Q: How does a nanobody grip a helix crowded with glutamates and arginines, beside a strand bearing a tryptophan? Water already suits those charges, so a binder must compensate for any it covers. The target is UPF0235 protein D3876_05200 from Sphingomonas, possibly just one domain of it.

Target sequence: MAVWRADAKGITVSVRVTPRASRDAVLEPKGGWLPVRLRAPPVEGAANGALVRFLASALDLPRRDVMIRSGEAARLKHVRLEGDPERLAEALERLYRASP

Starting nanobody: QVQLQESGGGLVQPGGSLRLSCAASGRSISRYSMSWFRQAPGKEREFVAVALPSGGSTFYADSVQGRFTVSRDDAKNTVYLQMNSLKPEDTAVYYCAILEMRGFRILNRYWGQGTQVTVSS

Folding the sequences together gives this model.
């Protein structure tokens, strides 16, 4: 079951956001979704902003290369990451392996 | 210095299957992501699949998800691409690649010579 899909210019990741967490973290994929925990409160603008900032920083991307494509008002989101798909795949796996 | 040699390409009918191999020499592949790309005439080389270093996950381009399977045999220093349910749109030269990273940045990517896959009735 694919957590993300790639094309020539990047990947689109299926993300399940949990707000009000004790720390920001990417967890091991489950059920076709990548769990992401955020300290941010469960308010749409705060959670979306925190998600973009966290992923951009964690994946060494400019913020402009991280975009929420769908699910802006929901905790199940599709996030677009612009960049080399192979690099992004390896970076994502390193992140969730580091957060057992 | 790493050298990559693809094999297993050929002509196949739509709906058919092929298995590509990529033999690596000069360096062990065990610590590196191994990937497949393809390039159709007049188009840019595009990502197809990656097998992350030993014990790691596999990921696929949306266009091949569910039809192609990448695997690796680190003991034989070889990576494979099983291609099922082939379509004319899969016609391309297929390249094996090894990714060298420093931190989260690409340092180098090394390419094989390519193998032609043609899907035609």
């Amino acid at each position: 079951m694919a957590v993300w899909r790639a094309d020539a210019k990047g990947i689109t990741v299926s993300v399940r956001v949990t707000p009000r967490a004790s720390r920001d973290a990417v967890l091991e994929p489950k059920g076709g979704w990548l769990p992401v925990r955020l300290r941010a409160p469960p308010v749409e603008g705060a959670a979306n902003g925190a998600l973009v900032r966290f992923l951009a920083s964690a994946l060494d991307l400019p913020r402009r290369d991280v975009m929420i494509r769908s699910g802006e008002a929901a905790r199940l989101k599709h996030v677009r990451l612009e960049g080399d798909p192979e690099r992004l795949a390896e970076a994502l796996e390193r992140l969730y392996r580091a957060s057992p | 210095q790493v050298q990559l040699q693809e094999s297993g390409g050929g002509l196949v009918q739509p709906g058919g299957s092929l298995r590509l191999s990529c033999a690596a020499s000069g360096r062990s592949i065990s610590r590196y992501s191994m990937s497949w790309f393809r390039q159709a005439p007049g188009k840019e080389r595009e990502f197809v699949a990656v097998a992350l270093p030993s014990g790691g996950s596999t990921f696929y381009a949306d266009s091949v998800q569910g039809r192609f399977t990448v695997s690796r045999d680190d003991a034989k220093n070889t990576v494979y691409l099983q291609m099922n349910s082939l379509k004319p749109e899969d016609t391309a030269v297929y390249y094996c690649a090894i990714l060298e990273m420093r931190g989260f940045r690409i340092l180098n990517r090394y390419w094989g010579q390519g193998t032609q896959v043609t899907v035609s009735s």

A: Replacements in the nanobody let us explore that. Every structure and binding effect here is computed rather than measured. Each step is compared with the parent sequence, the best design so far. Numbering is sequential along each chain and follows no antibody scheme.

Q: Say we engineer G56A and F59R into CDR2. Gain, loss, or no real change in binding?

A: A large predicted loss. In the parent, G56 grazes target E93 and R97, while F59 rests against target W4 and A89. The variant has no reliable pose, so neither replacement can be singled out.

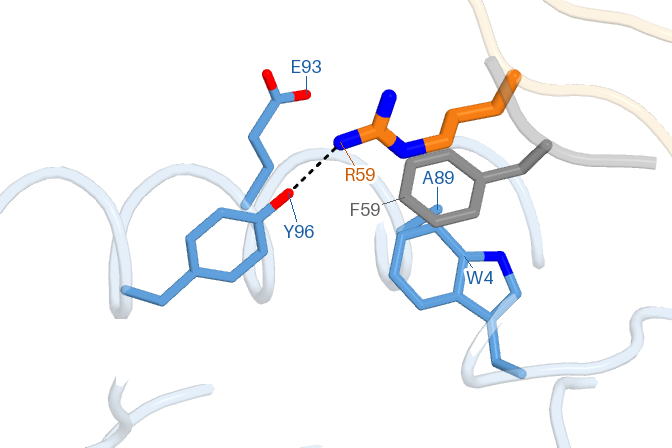
F59R near target W4, A89, E93 and Y96, with the old side chain gray, the new one orange and target residues blue. Each close-up shows one of several predicted models, with close polar atoms joined by dashes; the text counts only contacts that most of the models share.

Q: How would you describe the impact of S57R with R109N?

A: Strongly negative, the prediction says. The backbone of S57 in CDR2 hydrogen-bonds to target E93, and R109 in CDR3 forms salt bridges with target D84 and E86. The variant cannot be placed with confidence. Lost charge pairing or added bulk could be responsible.

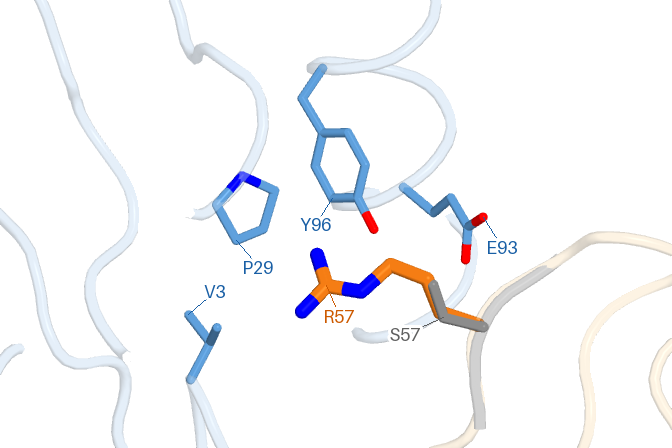
S57R overlaid on the parent's pose, near target V3, P29, E93 and Y96.

Q: Is F104T, in CDR3, harmful or helpful to the complex?

A: Neither; it is predicted to be roughly neutral, and the parent sequence stays. Threonine keeps the backbone hydrogen bond to target R87 and the contact with A91, giving up packing against R94. The aromatic ring seems dispensable.

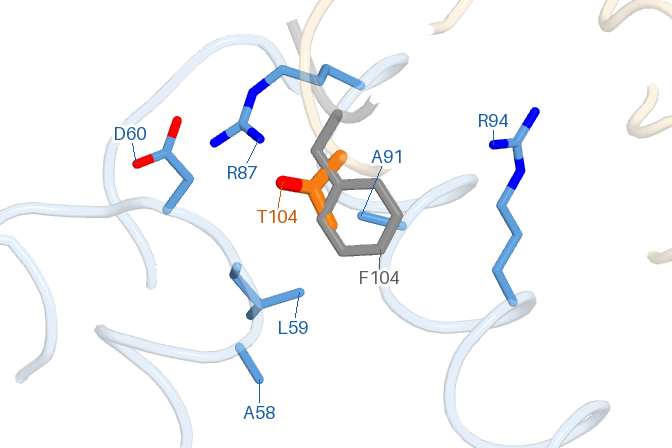
F104T beside target D60, R87, A91 and R94.

Q: Should I expect F59L with G103T to boost binding?

A: No, expect about the same binding, so neither is kept. Leucine still meets target W4, trading A89 for R5, A6 and P85. In CDR3, T103 retains glycine's backbone hydrogen bond to target R94, an interaction that needs no particular side chain.

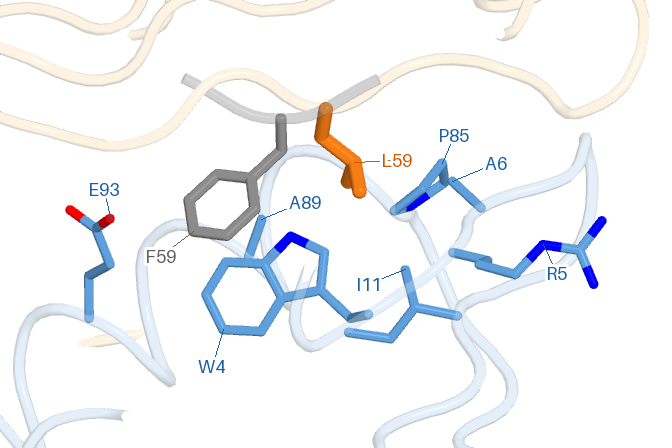
F59L among target W4, R5, A6, P85 and A89.

Q: Say this step puts L99Y and R105H into CDR3. Gain, loss, or no real change?

A: A large computed loss. In the parent, L99 lies against target E86 and R105 pairs with target D60; no dependable pose emerges afterward. Tyrosine may crowd its site, or the mostly uncharged histidine may fail to sustain the salt bridge.

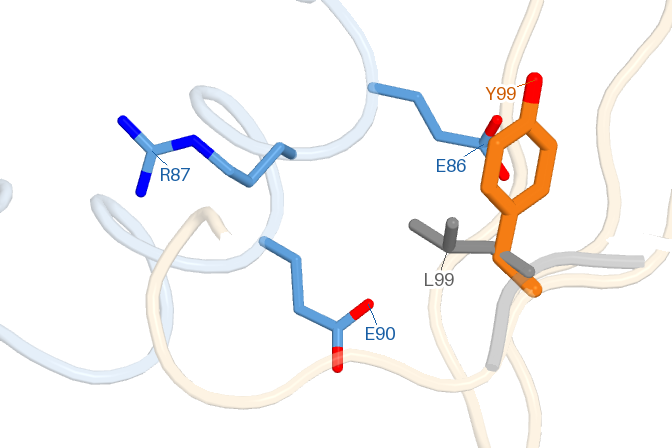
L99Y overlaid on the parent's pose, near target E86, R87 and E90.

Q: What is the impact of F59G on binding?

A: Positive, by the prediction, and it joins the parent sequence. Glycine gives up the ring's packing against target W4 and A89, only brushing W4. However, binder V50 now meets target W4, and binder P53 meets target E90. Removing the side chain may let the rest of CDR2 settle closer.

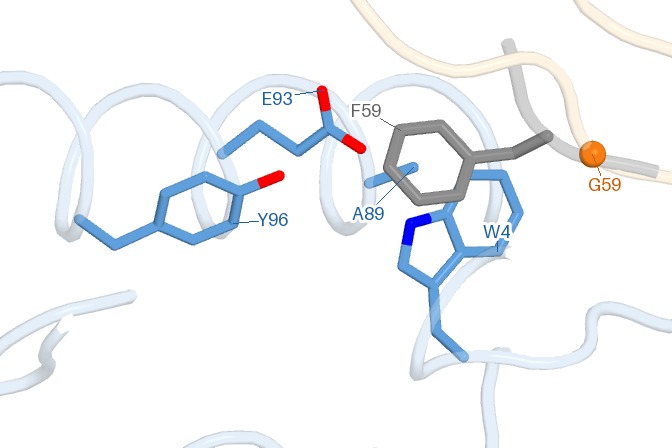
F59G beside target W4, A89, E93 and Y96.

Q: Are S33T and F104T together harmful or helpful?

A: Helpful in the model, and both carry forward. In CDR1, T33 preserves serine's hydrogen bond to target E90. T104 keeps its backbone bond to target R87 but sheds the ring's contacts with A91, R94 and L95. Binder F47, L52 and S57 gain packing against target D7, W4 and A2 respectively, while binder P53 leaves target E90. F104T alone is neutral in an earlier parent, but nothing isolates S33T, so credit goes to the pair.

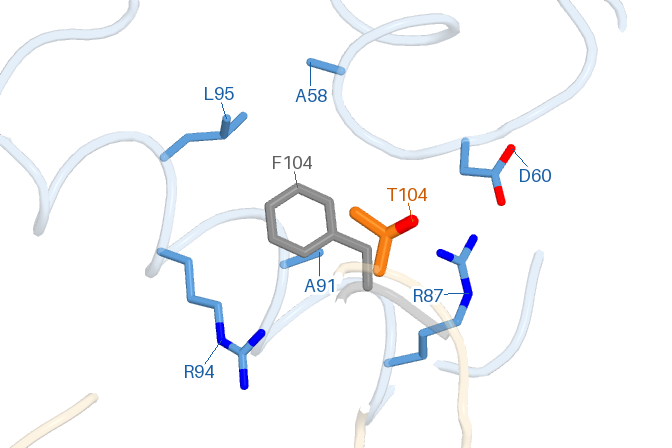
F104T among target R87, A91, R94 and L95.

Q: Should I expect T33V with G59D to boost binding?

A: No, expect a steep decline, with no trustworthy pose. Valine matches threonine's shape but lacks the hydroxyl that bonds to target E90. Aspartate adds a charge where glycine skims target W4. Either could be costly.

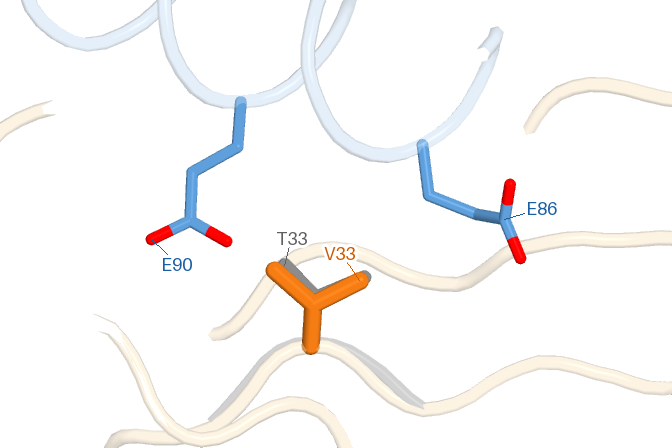
T33V overlaid on the parent's pose, near target E86 and E90.

Q: Say we engineer M101V into CDR3. Gain, loss, or no real change?

A: A predicted loss. Methionine lies against target R87 and E90, whereas valine hardly reaches E90 and R94. Binder T104 picks up a contact with target D60, but that apparently cannot make up for the shorter side chain.

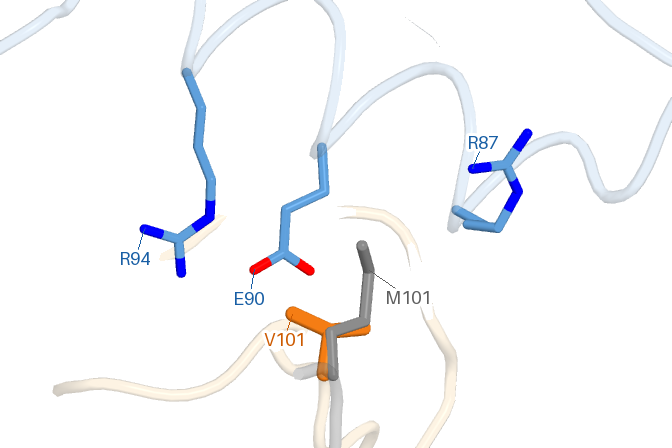
M101V beside target R87, E90 and R94.

Q: How would you describe the impact of M101D?

A: Very negative, as computed. Aspartate replaces methionine's packing with no lasting contact. Binder I106 also loses target D84 and R87, and binder F47 loses target P85, though binder L107 gains target D84. Despite the nearby arginines, a short acid may be repelled by target E90.

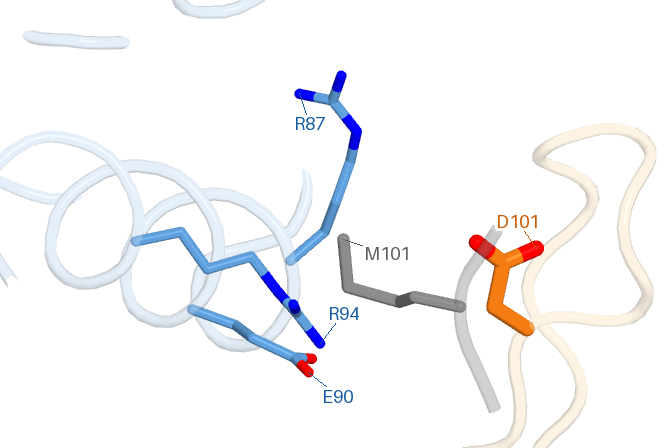
M101D near target R87, E90 and R94.

Q: Is G56E with M101Q harmful or helpful?

A: Predicted to be very harmful. Glutamine keeps methionine's packing against target R87 and E90 and adds a hydrogen bond to E90. E56 leans on target R97, which glycine only grazes, but brings its negative charge close to target E93. Binder S35 loses its hold on target E86, and binder S57 its backbone bond to target E93. Repulsion is plausible, though this step cannot separate the replacements.

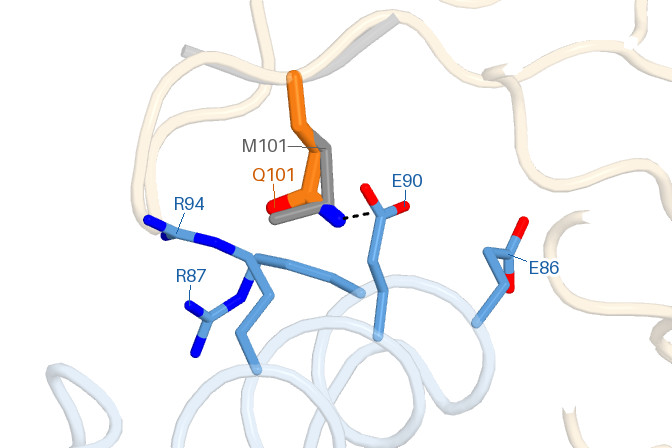
M101Q among target E86, R87, E90 and R94.

Q: Should I expect P53S, in CDR2, to boost binding?

A: Yes, a boost is predicted, and S53 enters the parent sequence. Proline makes no steady contact here. Serine hydrogen-bonds to target E90 through its backbone, and to target E90 and R97 through its side chain. The gain probably reflects two things proline lacks: a backbone NH, and a hydroxyl able to both donate and accept hydrogen bonds.

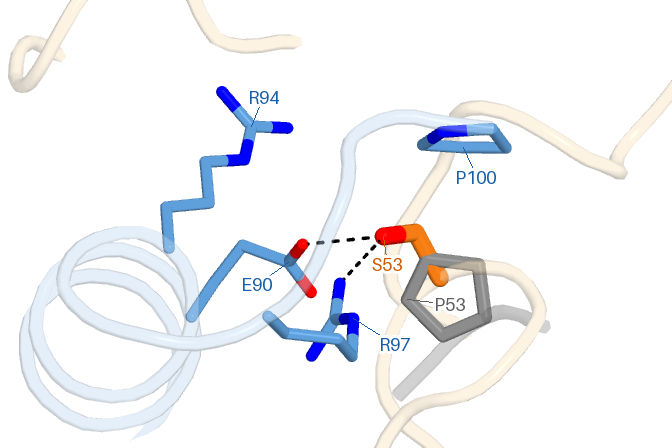
P53S beside target E90, R94, R97 and P100.

Q: Say we put S35N into CDR1. Gain, loss, or no real change?

A: A large modelled loss. Serine nestles against target E86 and hydrogen-bonds to it, while asparagine finds no stable partner. The pose shifts, separating binder F37, V50 and I106 from target E86, W4 and D84 respectively. The space may be too tight for an amide.

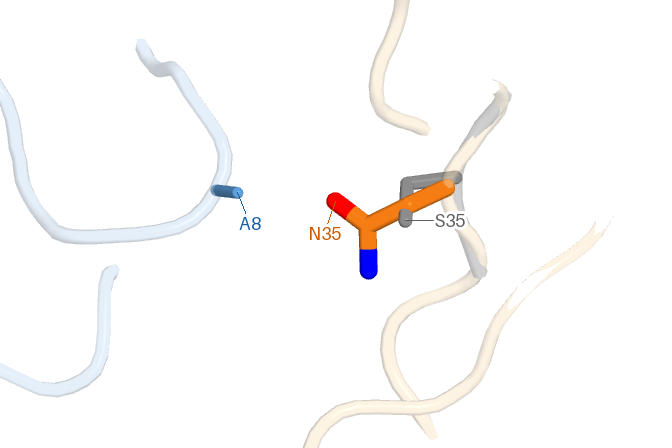
S35N near target A8, with the old binder laid onto the new pose.

Q: What impact does G56S have by itself?

A: A negative one, according to the prediction. Glycine lightly touches target E93 and R97, and serine just brushes R97. Binder S54 gains a hydrogen bond to target E93, but binder S57 loses its backbone bond there and binder S53 loses its bond to target R97. Glycine may permit a loop shape that positions its neighbours.

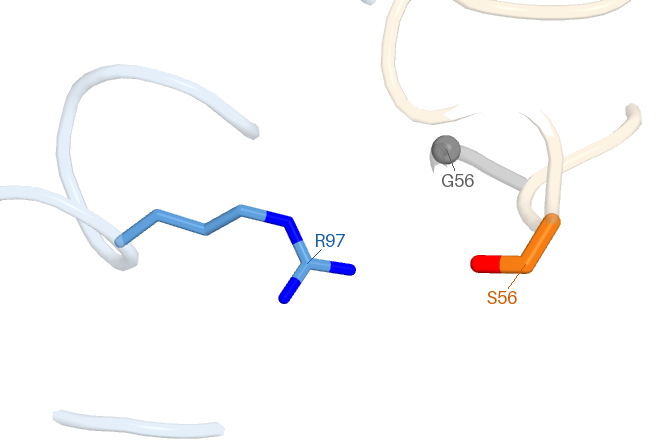
G56S near target R97, with the old binder laid onto the new pose.

Q: Is L52K, in CDR2, harmful or helpful?

A: Severely harmful in the prediction. Leucine fits against target W4, A89, E90 and E93, while the lysine variant has no convincing pose. Nearby glutamates make a positive charge look attractive, but this spot probably needs a nonpolar group against the tryptophan, the alanine and the glutamates' carbon stems.

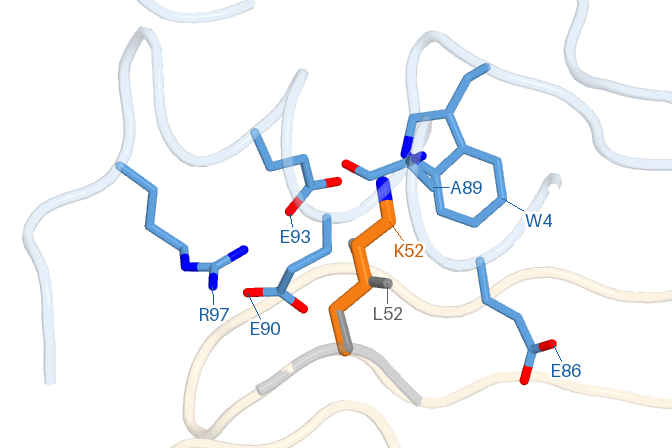
L52K overlaid on the parent's pose, near target W4, A89, E90 and E93.

Q: Should I expect S35K to boost binding?

A: No, expect a sharp decline. Lysine could in principle turn serine's hydrogen bond with target E86 into a salt bridge, but the variant cannot be reliably placed. As with asparagine, size is the likely obstacle.

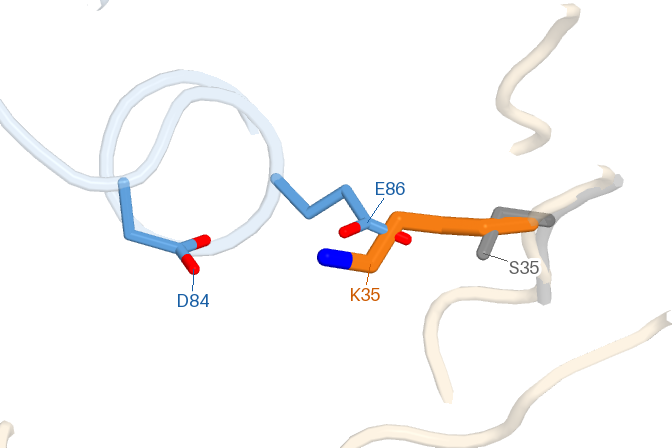
S35K overlaid on the parent's pose, near target D84 and E86.

Q: Say we engineer V50R into CDR2. Gain, loss, or no real change?

A: A large predicted loss. Valine sits against target W4 and E86. Arginine keeps W4, trades E86 for A89 and forms salt bridges with target E90 and E93, while binder T104 gains target A91. These contacts look favorable and do not explain the result.

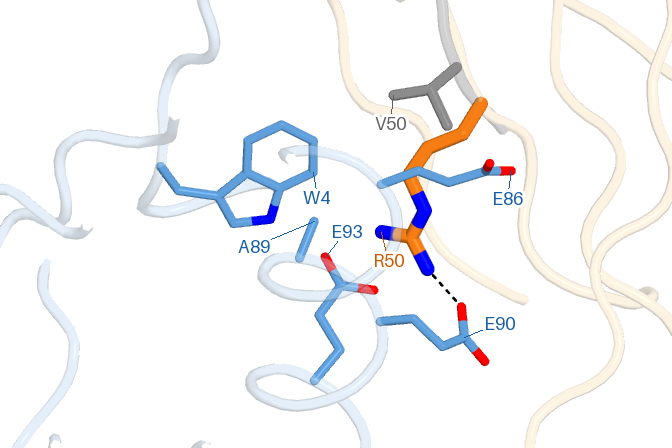
V50R among target W4, E86, A89, E90 and E93.

Q: How would you describe the impact of R109S?

A: Negative, as modelled. Arginine's salt bridges to target D84 and E86 disappear, serine makes no persistent contact, and the binder adopts a different pose. That suggests the long, positive side chain helps orient the nanobody.

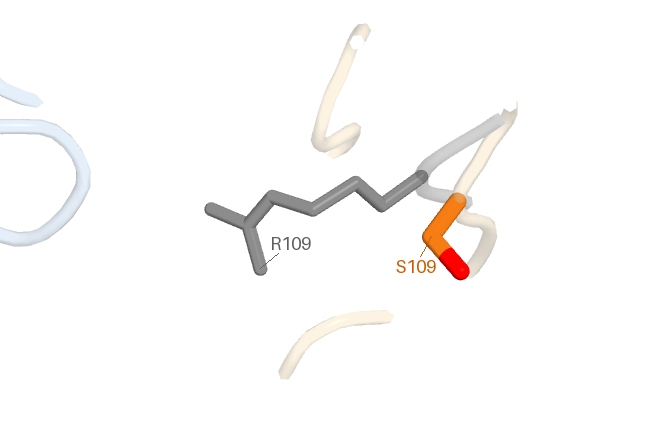
R109S with the old binder laid onto the new pose and no target residue close enough to draw.

Q: Is G103A harmful or helpful?

A: Neither; it is computed to be roughly neutral, so glycine stays. In this parent G103 only skims target R94, and alanine does likewise. There seems to be room for a methyl group but little for it to do.

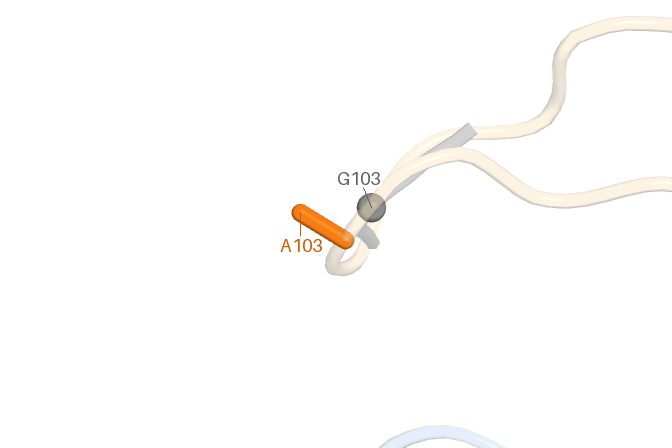
G103A, with no target residue within drawing range.

Q: Which design comes out best overall?

A: The one carrying S33T, P53S, F59G and F104T. It is predicted to bind far better than the start, with a confidently modelled interface.

Its sequence: QVQLQESGGGLVQPGGSLRLSCAASGRSISRYTMSWFRQAPGKEREFVAVALSSGGSTGYADSVQGRFTVSRDDAKNTVYLQMNSLKPEDTAVYYCAILEMRGTRILNRYWGQGTQVTVSS

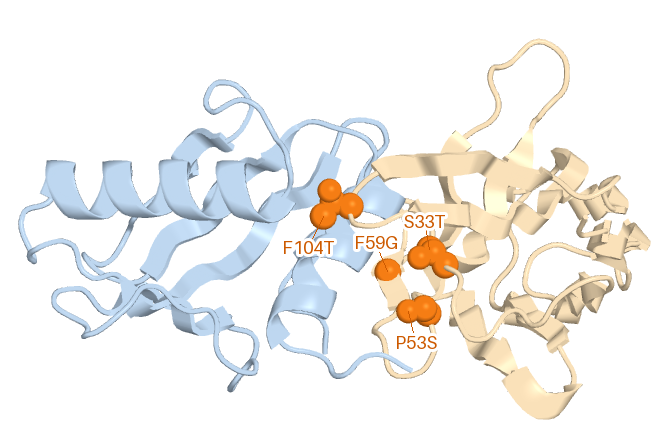
The whole final complex, with the target pale blue, the binder pale orange and side chains that differ from the start as orange spheres.

Q: What does this target want from a binder?

A: The predictions favor small hydroxyl side chains facing the helix's charges: binder S35 at target E86, T33 at target E90, and S53 between target E90 and R97. They also favor nonpolar packing, with binder V50 and L52 against target W4 and the helix, and the long M101 across target R87 and E90. Binder F37, F47, L99 and I106 add further packing. Positive charge suits binder R109, paired with target D84 and E86, and probably R105, paired with target D60, though that position is never changed alone.

Glycine is preferred at binder positions 56 and 59, while 103 tolerates alanine and 104 needs no ring. The predictions argue against larger side chains at 35, short or acidic ones at 101, and removing the arginine at 109. They also disfavor positive charges at 35, 50 and 52, however inviting the neighbouring glutamates look.